Target, a DUF771 domain-containing protein from Carnobacterium: MALDELVNELIEIKVNEKMHQLKSEMDLFKPFFKINILSDEIEKTPKWIRENLCTDELMKKKLVKKIGGEWHFRNPEIFKYLHDEWWLKK

Starting antibody Fv, with each chain numbered sequentially: VH: EVQLLESGGGLVQPGGSLRLSCAASGFTISNYQMSWVRQAPGKGLEWVSSISRLYGITYYADSVKGRFTISRDNSKNTLYLQMNSLRAEDTAVYYCAREPRYSDYSEENEAVWGQGTTVTVSS VL: QAVLTQPASLSASPGASASLTCTLRSGFNVGDDMIYWYQQKPGSPPQYLLRYYSDSNKQQGSGVPSRFSGSKDASANAGILLISGLQSEDEADYYCMINLFGRLVFGGGTKLTVL

Backbone model:
């Protein structure tokens, strides 16, 4: 692989990290998605998701909210939370 | 027919770099979580890295974080692993793997692994 | 502490059954996870066998004989791979795996010997 391809990938990673920080402060730019998409992506049932992720704690963290009777999950932040924070407490 | 074919392995000195490729056929890689898994000689299976299907979120084992980069090129239907600062303990057969989708019970929705490509890090 | 624990070896006679266990670490609940099983013969890549979450949510891999089946033992916090009617070609290494929010976690593998 060419060095300039590696450098470009590293720059993109750093830029994406900065963009993620800014977008988390401006959550109007980030879409939410519904429980069926999350269920498919993380391999947990909707029941498990409601019991474990639809909590006051995660609403306070702005990772989940209820709109029109349906649970919505902040994209992509919910995935990073699960990978980096959730499972490590077990 | 669903297939994964790894390439790019070889002999490299410690501190060197290699780029592995995984050509996918019979399915679209952006529809699945894709992973690299390695196996050192005489050892078990060790997860290296994954890229998620929806947003391309990348994950790394602690042993490779900061040295390896997973990526995909959807136009070429190909997964990559850029390996930098290679160490002797990175010596292994590297497999490309497709994770099945949770909510699809069809027979076609199964885990798929490639044949592997061998990386040897030795002076 | 390992997340998934498998016994290192298991022996069984041709025609008998083997029950291979995959025990989750305390803090994990086997009822919460899809358990994947792989077979690996010497010199070959791992081959997907099946996955099991529940009797209504499971999948047999293509071409995998029906004598391979998955289940769970909740009291032992373990996934189970049952191989009935053992044949000499079933002698192999067997790995369990879970997908833990993008991280693939493997057991250490069980070497099954058919004697």
């Amino acid at each position: 692989m060419a060095l300039d391809e590696l450098v470009n990938e590293l720059i993109e990673i750093k830029v994406n990290e900065k963009m993620h920080q800014l977008k988390s402060e401006m959550d109007l730019f980030k879409p939410f998605f519904k429980i069926n998409i999350l269920s498919d992506e993380i391999e947990k049932t909707p029941k498990w998701i409601r019991e474990n992720l639809c909590t006051d704690e995660l609403m306070k963290k702005k990772l989940v909210k209820k709109i029109g009777g349906e649970w919505h999950f902040r994209n992509p932040e919910i995935f990073k939370y699960l990978h980096d924070e959730w499972w490590l407490k077990k | 027919e669903v297939q994964l074919l790894e390439s790019g392995g070889g002999l490299v000195q410690p501190g060197g770099s290699l780029r592995l490729s995984c050509a996918a056929s019979g399915f679209t890689i952006s529809n699945y979580q894709m992973s690299w898994v390695r196996q050192a000689p005489g050892k078990g299976l060790e997860w290296v890295s994954s890229i998620s299907r929806l947003y391309g979120i990348t994950y790394y084992a602690d042993s490779v974080k900061g040295r390896f980069t997973i990526s995909r090129d959807n136009s070429k239907n190909t997964l990559y692993l850029q390996m930098n600062s290679l160490r002797a303990e990175d010596t292994a057969v590297y497999y490309c793997a497709r994770e099945p989708r949770y909510s699809d019970y069809s027979e076609e929705n199964e885990a798929v692994w490639g044949q592997g490509t061998t990386v040897t890090v030795s002076s | 502490q390992a997340v998934l624990t498998q016994p290192a070896s298991l022996s069984a006679s041709p025609g008998a059954s083997a029950s291979l266990t995959c025990t989750l670490r305390s803090g994990f609940n086997v009822g919460d996870d899809m358990i994947y099983w792989y077979q690996q013969k010497p010199g070959s890549p791992p081959q997907y066998l099946l996955r099991y979450y529940s009797d209504s949510n499971k999948q047999q891999g293509s071409g995998v004989p029906s004598r391979f089946s998955g289940s769970k033992d909740a009291s032992a916090n373990a996934g189970i791979l049952l191989i009935s009617g053992l044949q000499s070609e079933d002698e192999a290494d067997y790995y369990c795996m879970i997908n833990l929010f993008g991280r693939l976690v493997f057991g250490g593998g069980t070497k099954l010997t058919v004697l």

All structures and binding outcomes here are computed, not measured.

The first mutant is heavy Y55->F + light D33->Y + light M34->W. Heavy Y55 hydrogen-bonds to target N75 and rests on F79, light D33 forms a salt bridge with target K44, and light M34 grazes target E43. Relative to the starting sequence, these substitutions make an equivalent predicted binder. Heavy F55 settles among target L28, F33, I37, E41, N75 and F79, while light Y33 gives up the salt bridge, so a gain and a loss may cancel. The start remains the parent sequence.

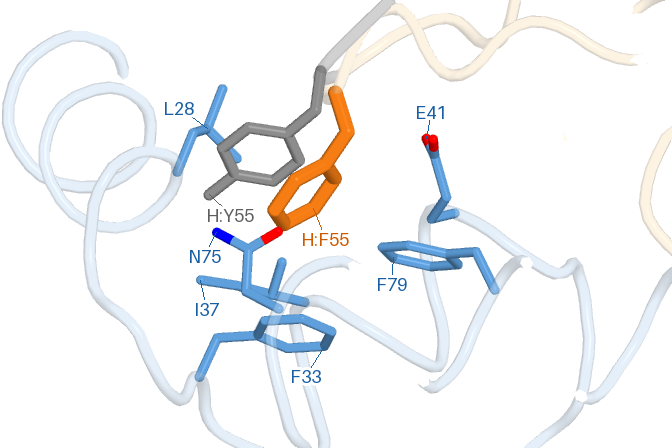
Heavy Y55->F, old side chain (gray) overlaid on the new pose (orange), with target L28, F33, I37, E41, N75 and F79 in blue. These views use one predicted model apiece and draw its polar contacts as dashes; some don't hold up in repeat predictions, and the text doesn't count them.

Next is heavy R101->L + light Y36->F + light Y53->F. Heavy R101 pairs with target D40, light Y36 hydrogen-bonds to target E43, and light Y53 lies against target T45. With these substitutions in place, affinity is predicted to be lower. All those contacts fade, as do the links from heavy R53 to target D40 and light D32 to target W48. Removing so many polar groups beside an acidic surface is the likely cost.

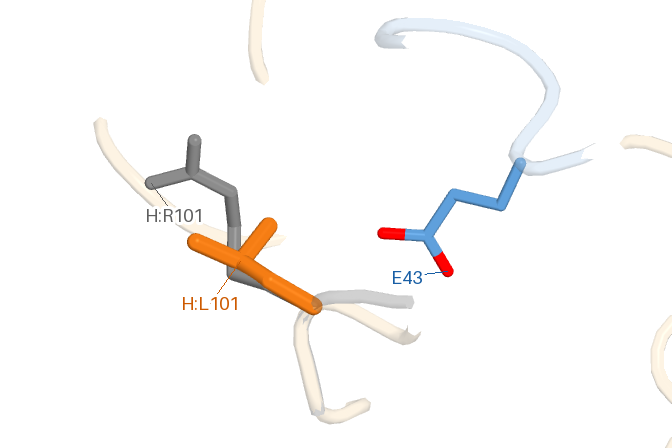
Heavy R101->L near target E43, with the old binder overlaid on the new pose.

In heavy Y102->R + light Y53->F, the heavy tyrosine starts against target D40 and E43, and the light one against target T45. The pair seems to leave modelled affinity intact. Both new side chains keep the same neighbours, but heavy R53 and R101 lose their salt bridges to target D40. The added arginine may compensate by keeping positive charge near the acids.

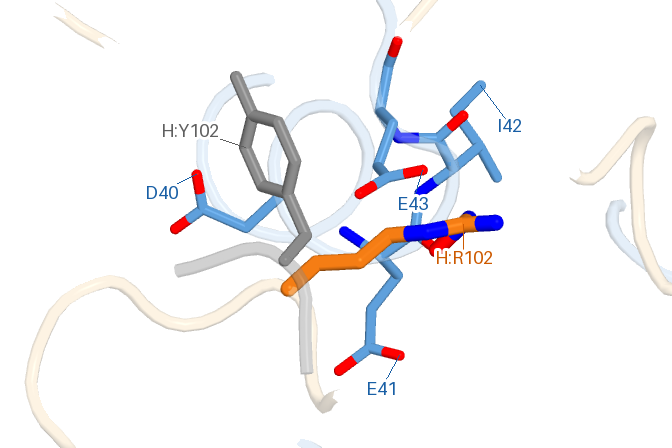
Heavy Y102->R beside target D40 and E43, with the old binder overlaid on the new pose.

Heavy L54->I + heavy R101->I + heavy S103->Y changes a leucine touching target E41, along with an arginine and a serine that both bond to target D40. This mutant is computed to be a weaker binder than the parent sequence. Heavy I54 hardly reaches target E41, heavy I101 has no lasting contact, and heavy Y103 merely leans on target D40, which also loses heavy R53. Leaving that carboxylate without its polar partners probably hurts.

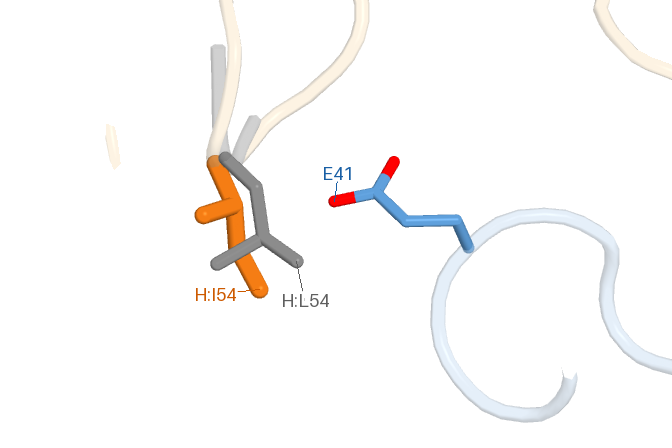
Heavy L54->I beside target E41, with the old binder overlaid on the new pose.

The next mutant is heavy Y102->R + light F101->Q + light G102->M. Heavy Y102 touches target D40 and E43. Light F101 sits among target I42, K44, W48, L82 and W86 and makes a backbone hydrogen bond to target H83, which light G102 skims. The prediction flags this set as probably looser than the parent sequence. No reliable pose emerges, so new contacts cannot be read. Since heavy Y102->R was tolerated earlier, suspicion falls on the light chain, especially the loss of a ring from a largely hydrophobic pocket.

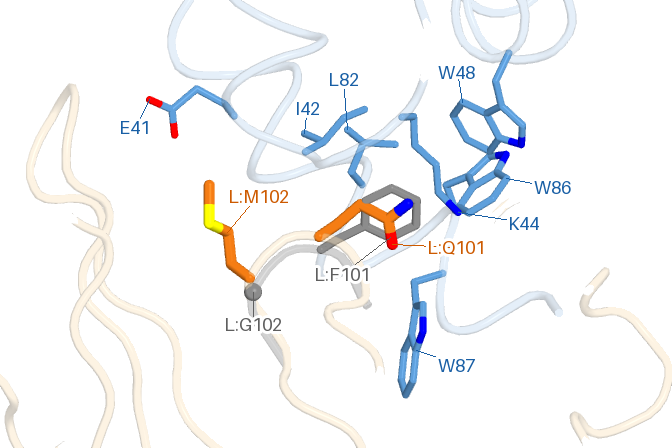
Light F101->Q + light G102->M, with target I42, K44, W48, L82 and W86 among the residues drawn.

Heavy S103->R + light G27->H + light G102->I replaces a serine hydrogen-bonded to target D40 and glycines that brush target K90 and H83, respectively. Relative to the parent sequence, the result is an equivalent binder in the model. Heavy R103 leaves target D40 and grazes T45, light H27 meets target K90, and light I102 reaches target F79. Heavy Y59 also engages target F79, while light F101 loses its backbone bond to target H83. New packing plausibly offsets the lost hydrogen bonds.

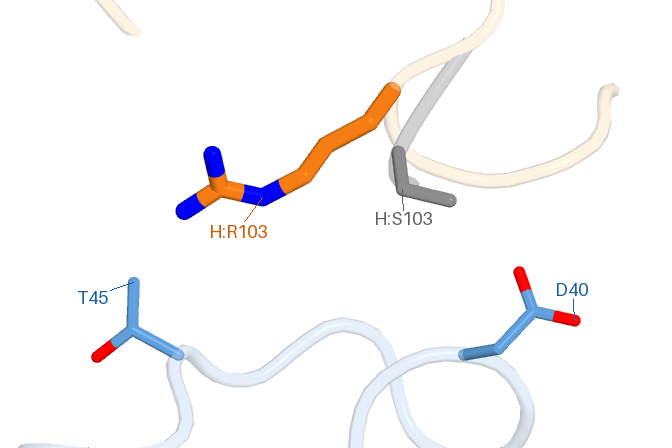
Heavy S103->R with target D40 and T45.

In heavy S52->N + heavy Y59->P + light F101->R, the serine starts at the edge of target E41, the tyrosine on target H83, and the phenylalanine in its pocket. Once these substitutions are in, affinity is expected to be lower. The complex cannot be placed with confidence. A charge in the hydrophobic pocket is a likely cause, consistent with the glutamine mutant, although proline could also distort heavy CDR-H2.

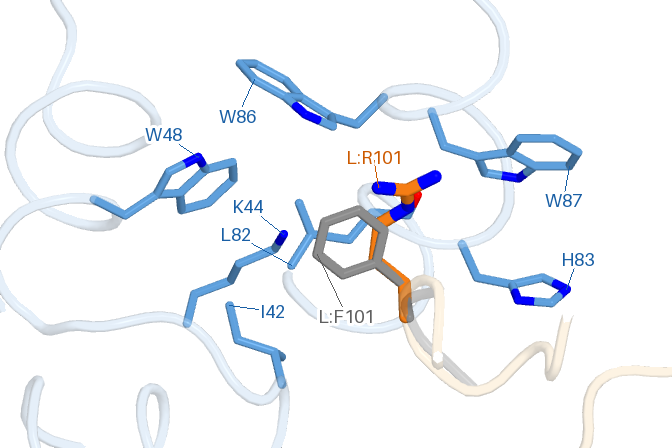
Light F101->R laid onto the earlier pose, among target I42, K44, W48, L82, H83, W86 and W87.

Heavy Y55->F + heavy Y102->K + light N29->S revisits the tyrosine on target N75 and F79 and the one on target D40 and E43. Light N29 has no stable contact. The combination seems to enhance predicted affinity, and it becomes the parent sequence. Heavy F55 again nestles among target L28, F33, I37 and F79, now with a backbone hydrogen bond to target E41, and heavy K102 makes one to target E43. Light F28 gains target W87, while light D32 loses target W48. Dropping the hydroxyl probably suits the nonpolar patch, and lysine its acidic surroundings, but neither effect is isolated.

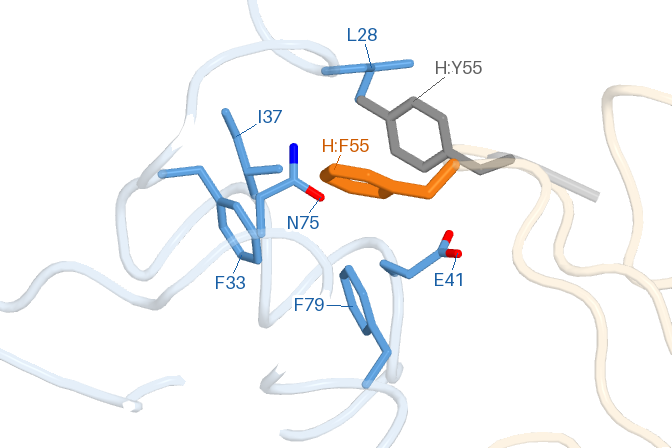
Heavy Y55->F among target L28, F33, I37, E41, N75 and F79.

Next comes light G27->Y + light R103->M. The glycine just reaches target K90, while the arginine hydrogen-bonds to target H83 and lies against it and W87. This mutant is a weaker predicted binder than the parent sequence. Light Y27 rests on target K90, and light M103 keeps the packing but not the hydrogen bond. That loss may explain the result, together with lost contacts from heavy R101 to target D40 and heavy L54 to target E41.

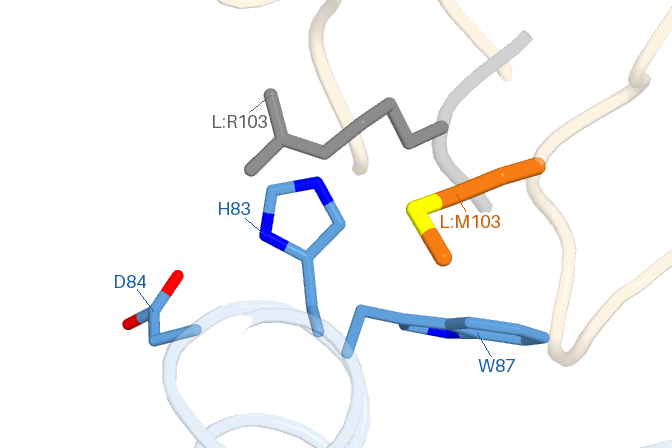
Light R103->M with target H83, D84 and W87.

Light S26->K + light L100->I alters a serine grazing target K90 and a leucine against target W87. The calculation flags the pair as probably indistinguishable from the parent sequence. The contacts stay the same, and isoleucine presumably covers the tryptophan about as well as leucine does.

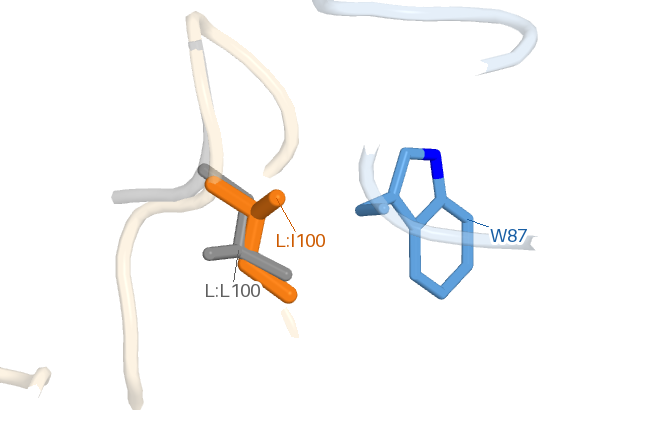
Light L100->I beside target W87.

In heavy L54->K + light D32->E, the leucine starts against target D40 and E41, with a backbone hydrogen bond to the latter, and the aspartate has a backbone bond to target K44. Relative to the parent sequence, the pair makes a better predicted binder, and it is carried forward. Heavy K54 lies on target L28, and light E32 keeps the backbone bond. Heavy R53 gains a salt bridge to target E41 as heavy F55 loses its bond there, and heavy I57 and T58 engage target K80. Lysine may suit this acidic neighbourhood and let the loop reseat, though the light substitution could contribute.

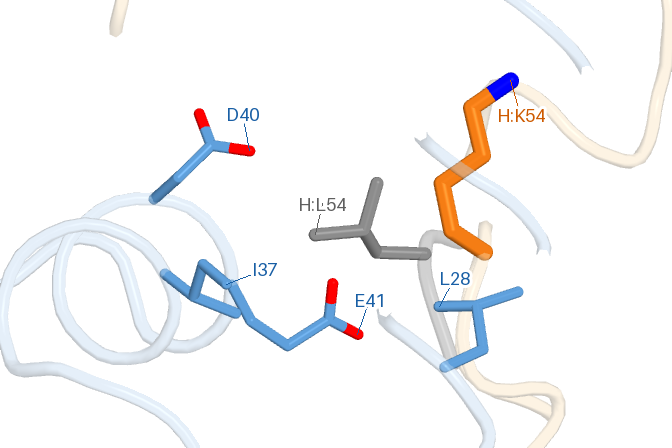
Heavy L54->K with target L28, I37, D40 and E41.

Heavy E99->T + light F28->L replaces a glutamate with no lasting target contact and a ring resting on target W87 and K90. With both in the sequence, computed affinity is unchanged. Light L28 only skims those residues, but light R25 moves onto target W87 and may make up the difference.

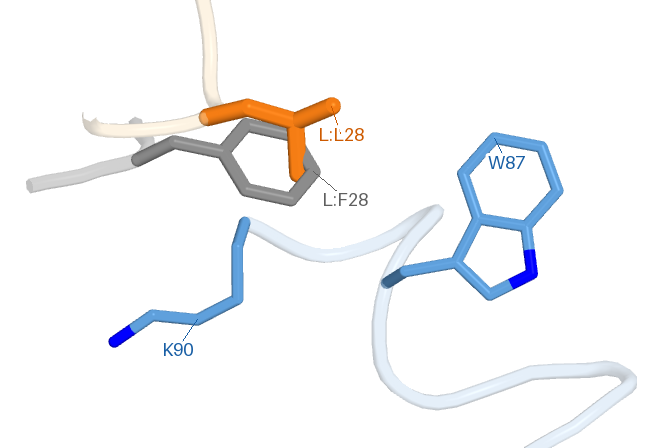
Light F28->L near target W87 and K90.

In light E32->S + light N57->Y, the glutamate has a backbone bond to target K44, and the asparagine has no steady partner on the target. The substitutions seem to diminish modelled affinity. Light S32 keeps the bond, and light Y57 makes no stable contact. Light F28 slips off target K90, but the previous mutant tolerates a similar loss, so the contacts do not explain this result.

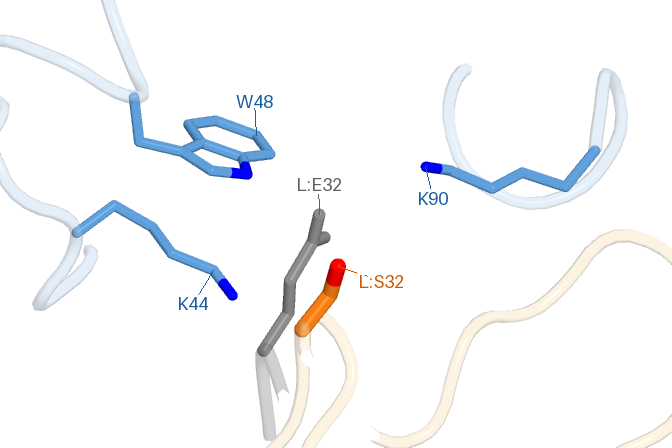
Light E32->S with target K44, W48 and K90.

Light F28->I + light G102->F changes the ring on target W87 and K90 and the glycine at the edge of target H83. This mutant is predicted to be a stronger binder than the parent sequence and takes its place. Light I28 only brushes target W87, while light F102 presses against target I42 and F79, and heavy I57 gains target P76. The new ring probably extends the hydrophobic contact beside light F101. Shrinking light F28 was part of a neutral mutant earlier, which points toward light F102 without isolating it.

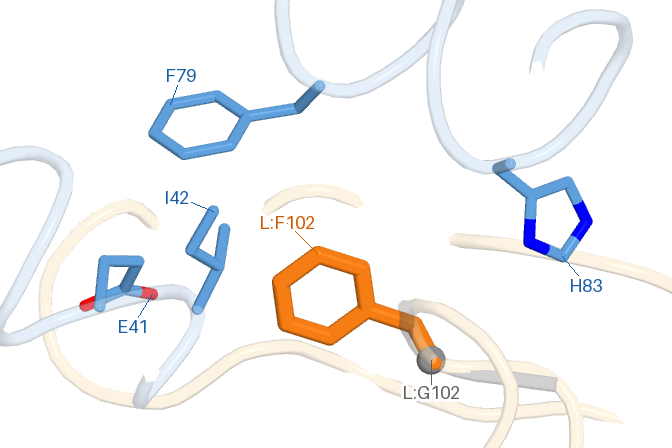
Light G102->F with target E41, I42, F79 and H83.

Heavy F55->I + heavy T58->V + light E32->L replaces the ring in the patch around target F33, I37 and F79, plus residues with backbone bonds to target K80 and K44, respectively. The model flags the set as probably indistinguishable from the parent sequence, which is kept. Heavy I55 retains only target L28, heavy V58 loses its bond, and heavy R101 releases the backbone of target D40. In exchange, heavy K54 pairs with target E25 and touches F29, and light L32 adds packing on target W48. These gains may balance the losses.

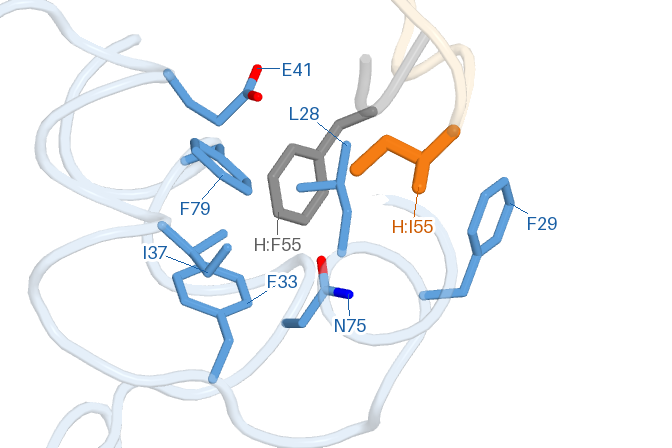
Heavy F55->I with target L28, F29, F33, I37, E41, N75 and F79.

In heavy S52->T + light S26->K + light L100->H, the serines lightly touch target E41 and K90, respectively, and the leucine rests on target W87. Relative to the parent sequence, the set makes a poorer predicted binder. Each position keeps its contact, and target W87 even gains light V3 and I28, so the contacts offer no clear explanation. Histidine may be too polar where leucine and isoleucine serve, but heavy T52 could also be responsible.

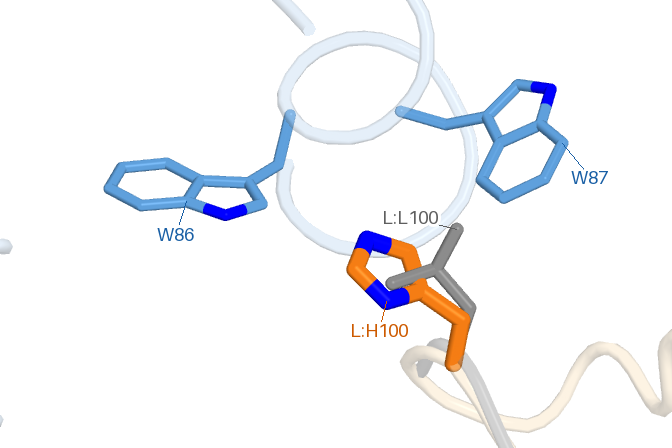
Light L100->H beside target W86 and W87.

The best design carries heavy L54->K + heavy Y55->F + heavy Y102->K + light F28->I + light N29->S + light D32->E + light G102->F, and it is predicted to bind far better than the start.

Final sequence: VH: EVQLLESGGGLVQPGGSLRLSCAASGFTISNYQMSWVRQAPGKGLEWVSSISRKFGITYYADSVKGRFTISRDNSKNTLYLQMNSLRAEDTAVYYCAREPRKSDYSEENEAVWGQGTTVTVSS VL: QAVLTQPASLSASPGASASLTCTLRSGISVGEDMIYWYQQKPGSPPQYLLRYYSDSNKQQGSGVPSRFSGSKDASANAGILLISGLQSEDEADYYCMINLFFRLVFGGGTKLTVL

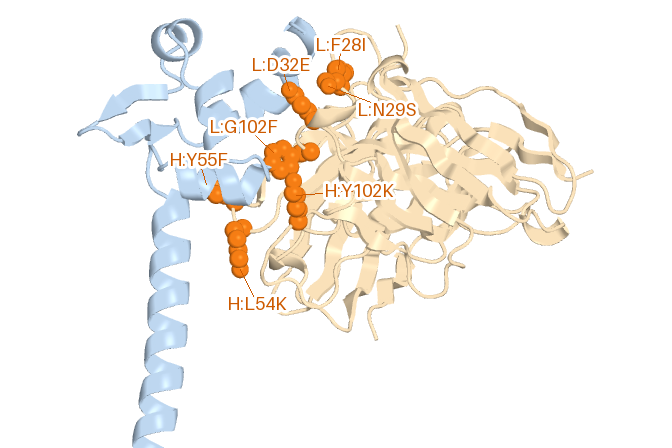
The whole final complex, with the target pale blue, the binder pale orange and side chains that differ from the start as orange spheres.

Against this target, the predictions favor aromatic rings on the hydrophobic surfaces and positive charge beside the acidic stretch. Light F101 fills the pocket lined by target I42, W48, L82 and W86, and light F102 extends that contact toward target F79. Heavy F55 covers target L28, F33, I37 and F79, although isoleucine is tolerated there alongside other substitutions. Heavy R53, R101 and K102 meet target D40, E41 and E43, with heavy K54 nearby. Target W87 appears to suit an aliphatic side chain at light 100, and target H83 a residue at light 103 that both packs and hydrogen-bonds, as arginine does.

The predictions disfavor mutants with a polar or charged residue at light 101, an aliphatic one at heavy 101, methionine at light 103 or histidine at light 100. Because every mutant combines substitutions, each of these preferences is an inference.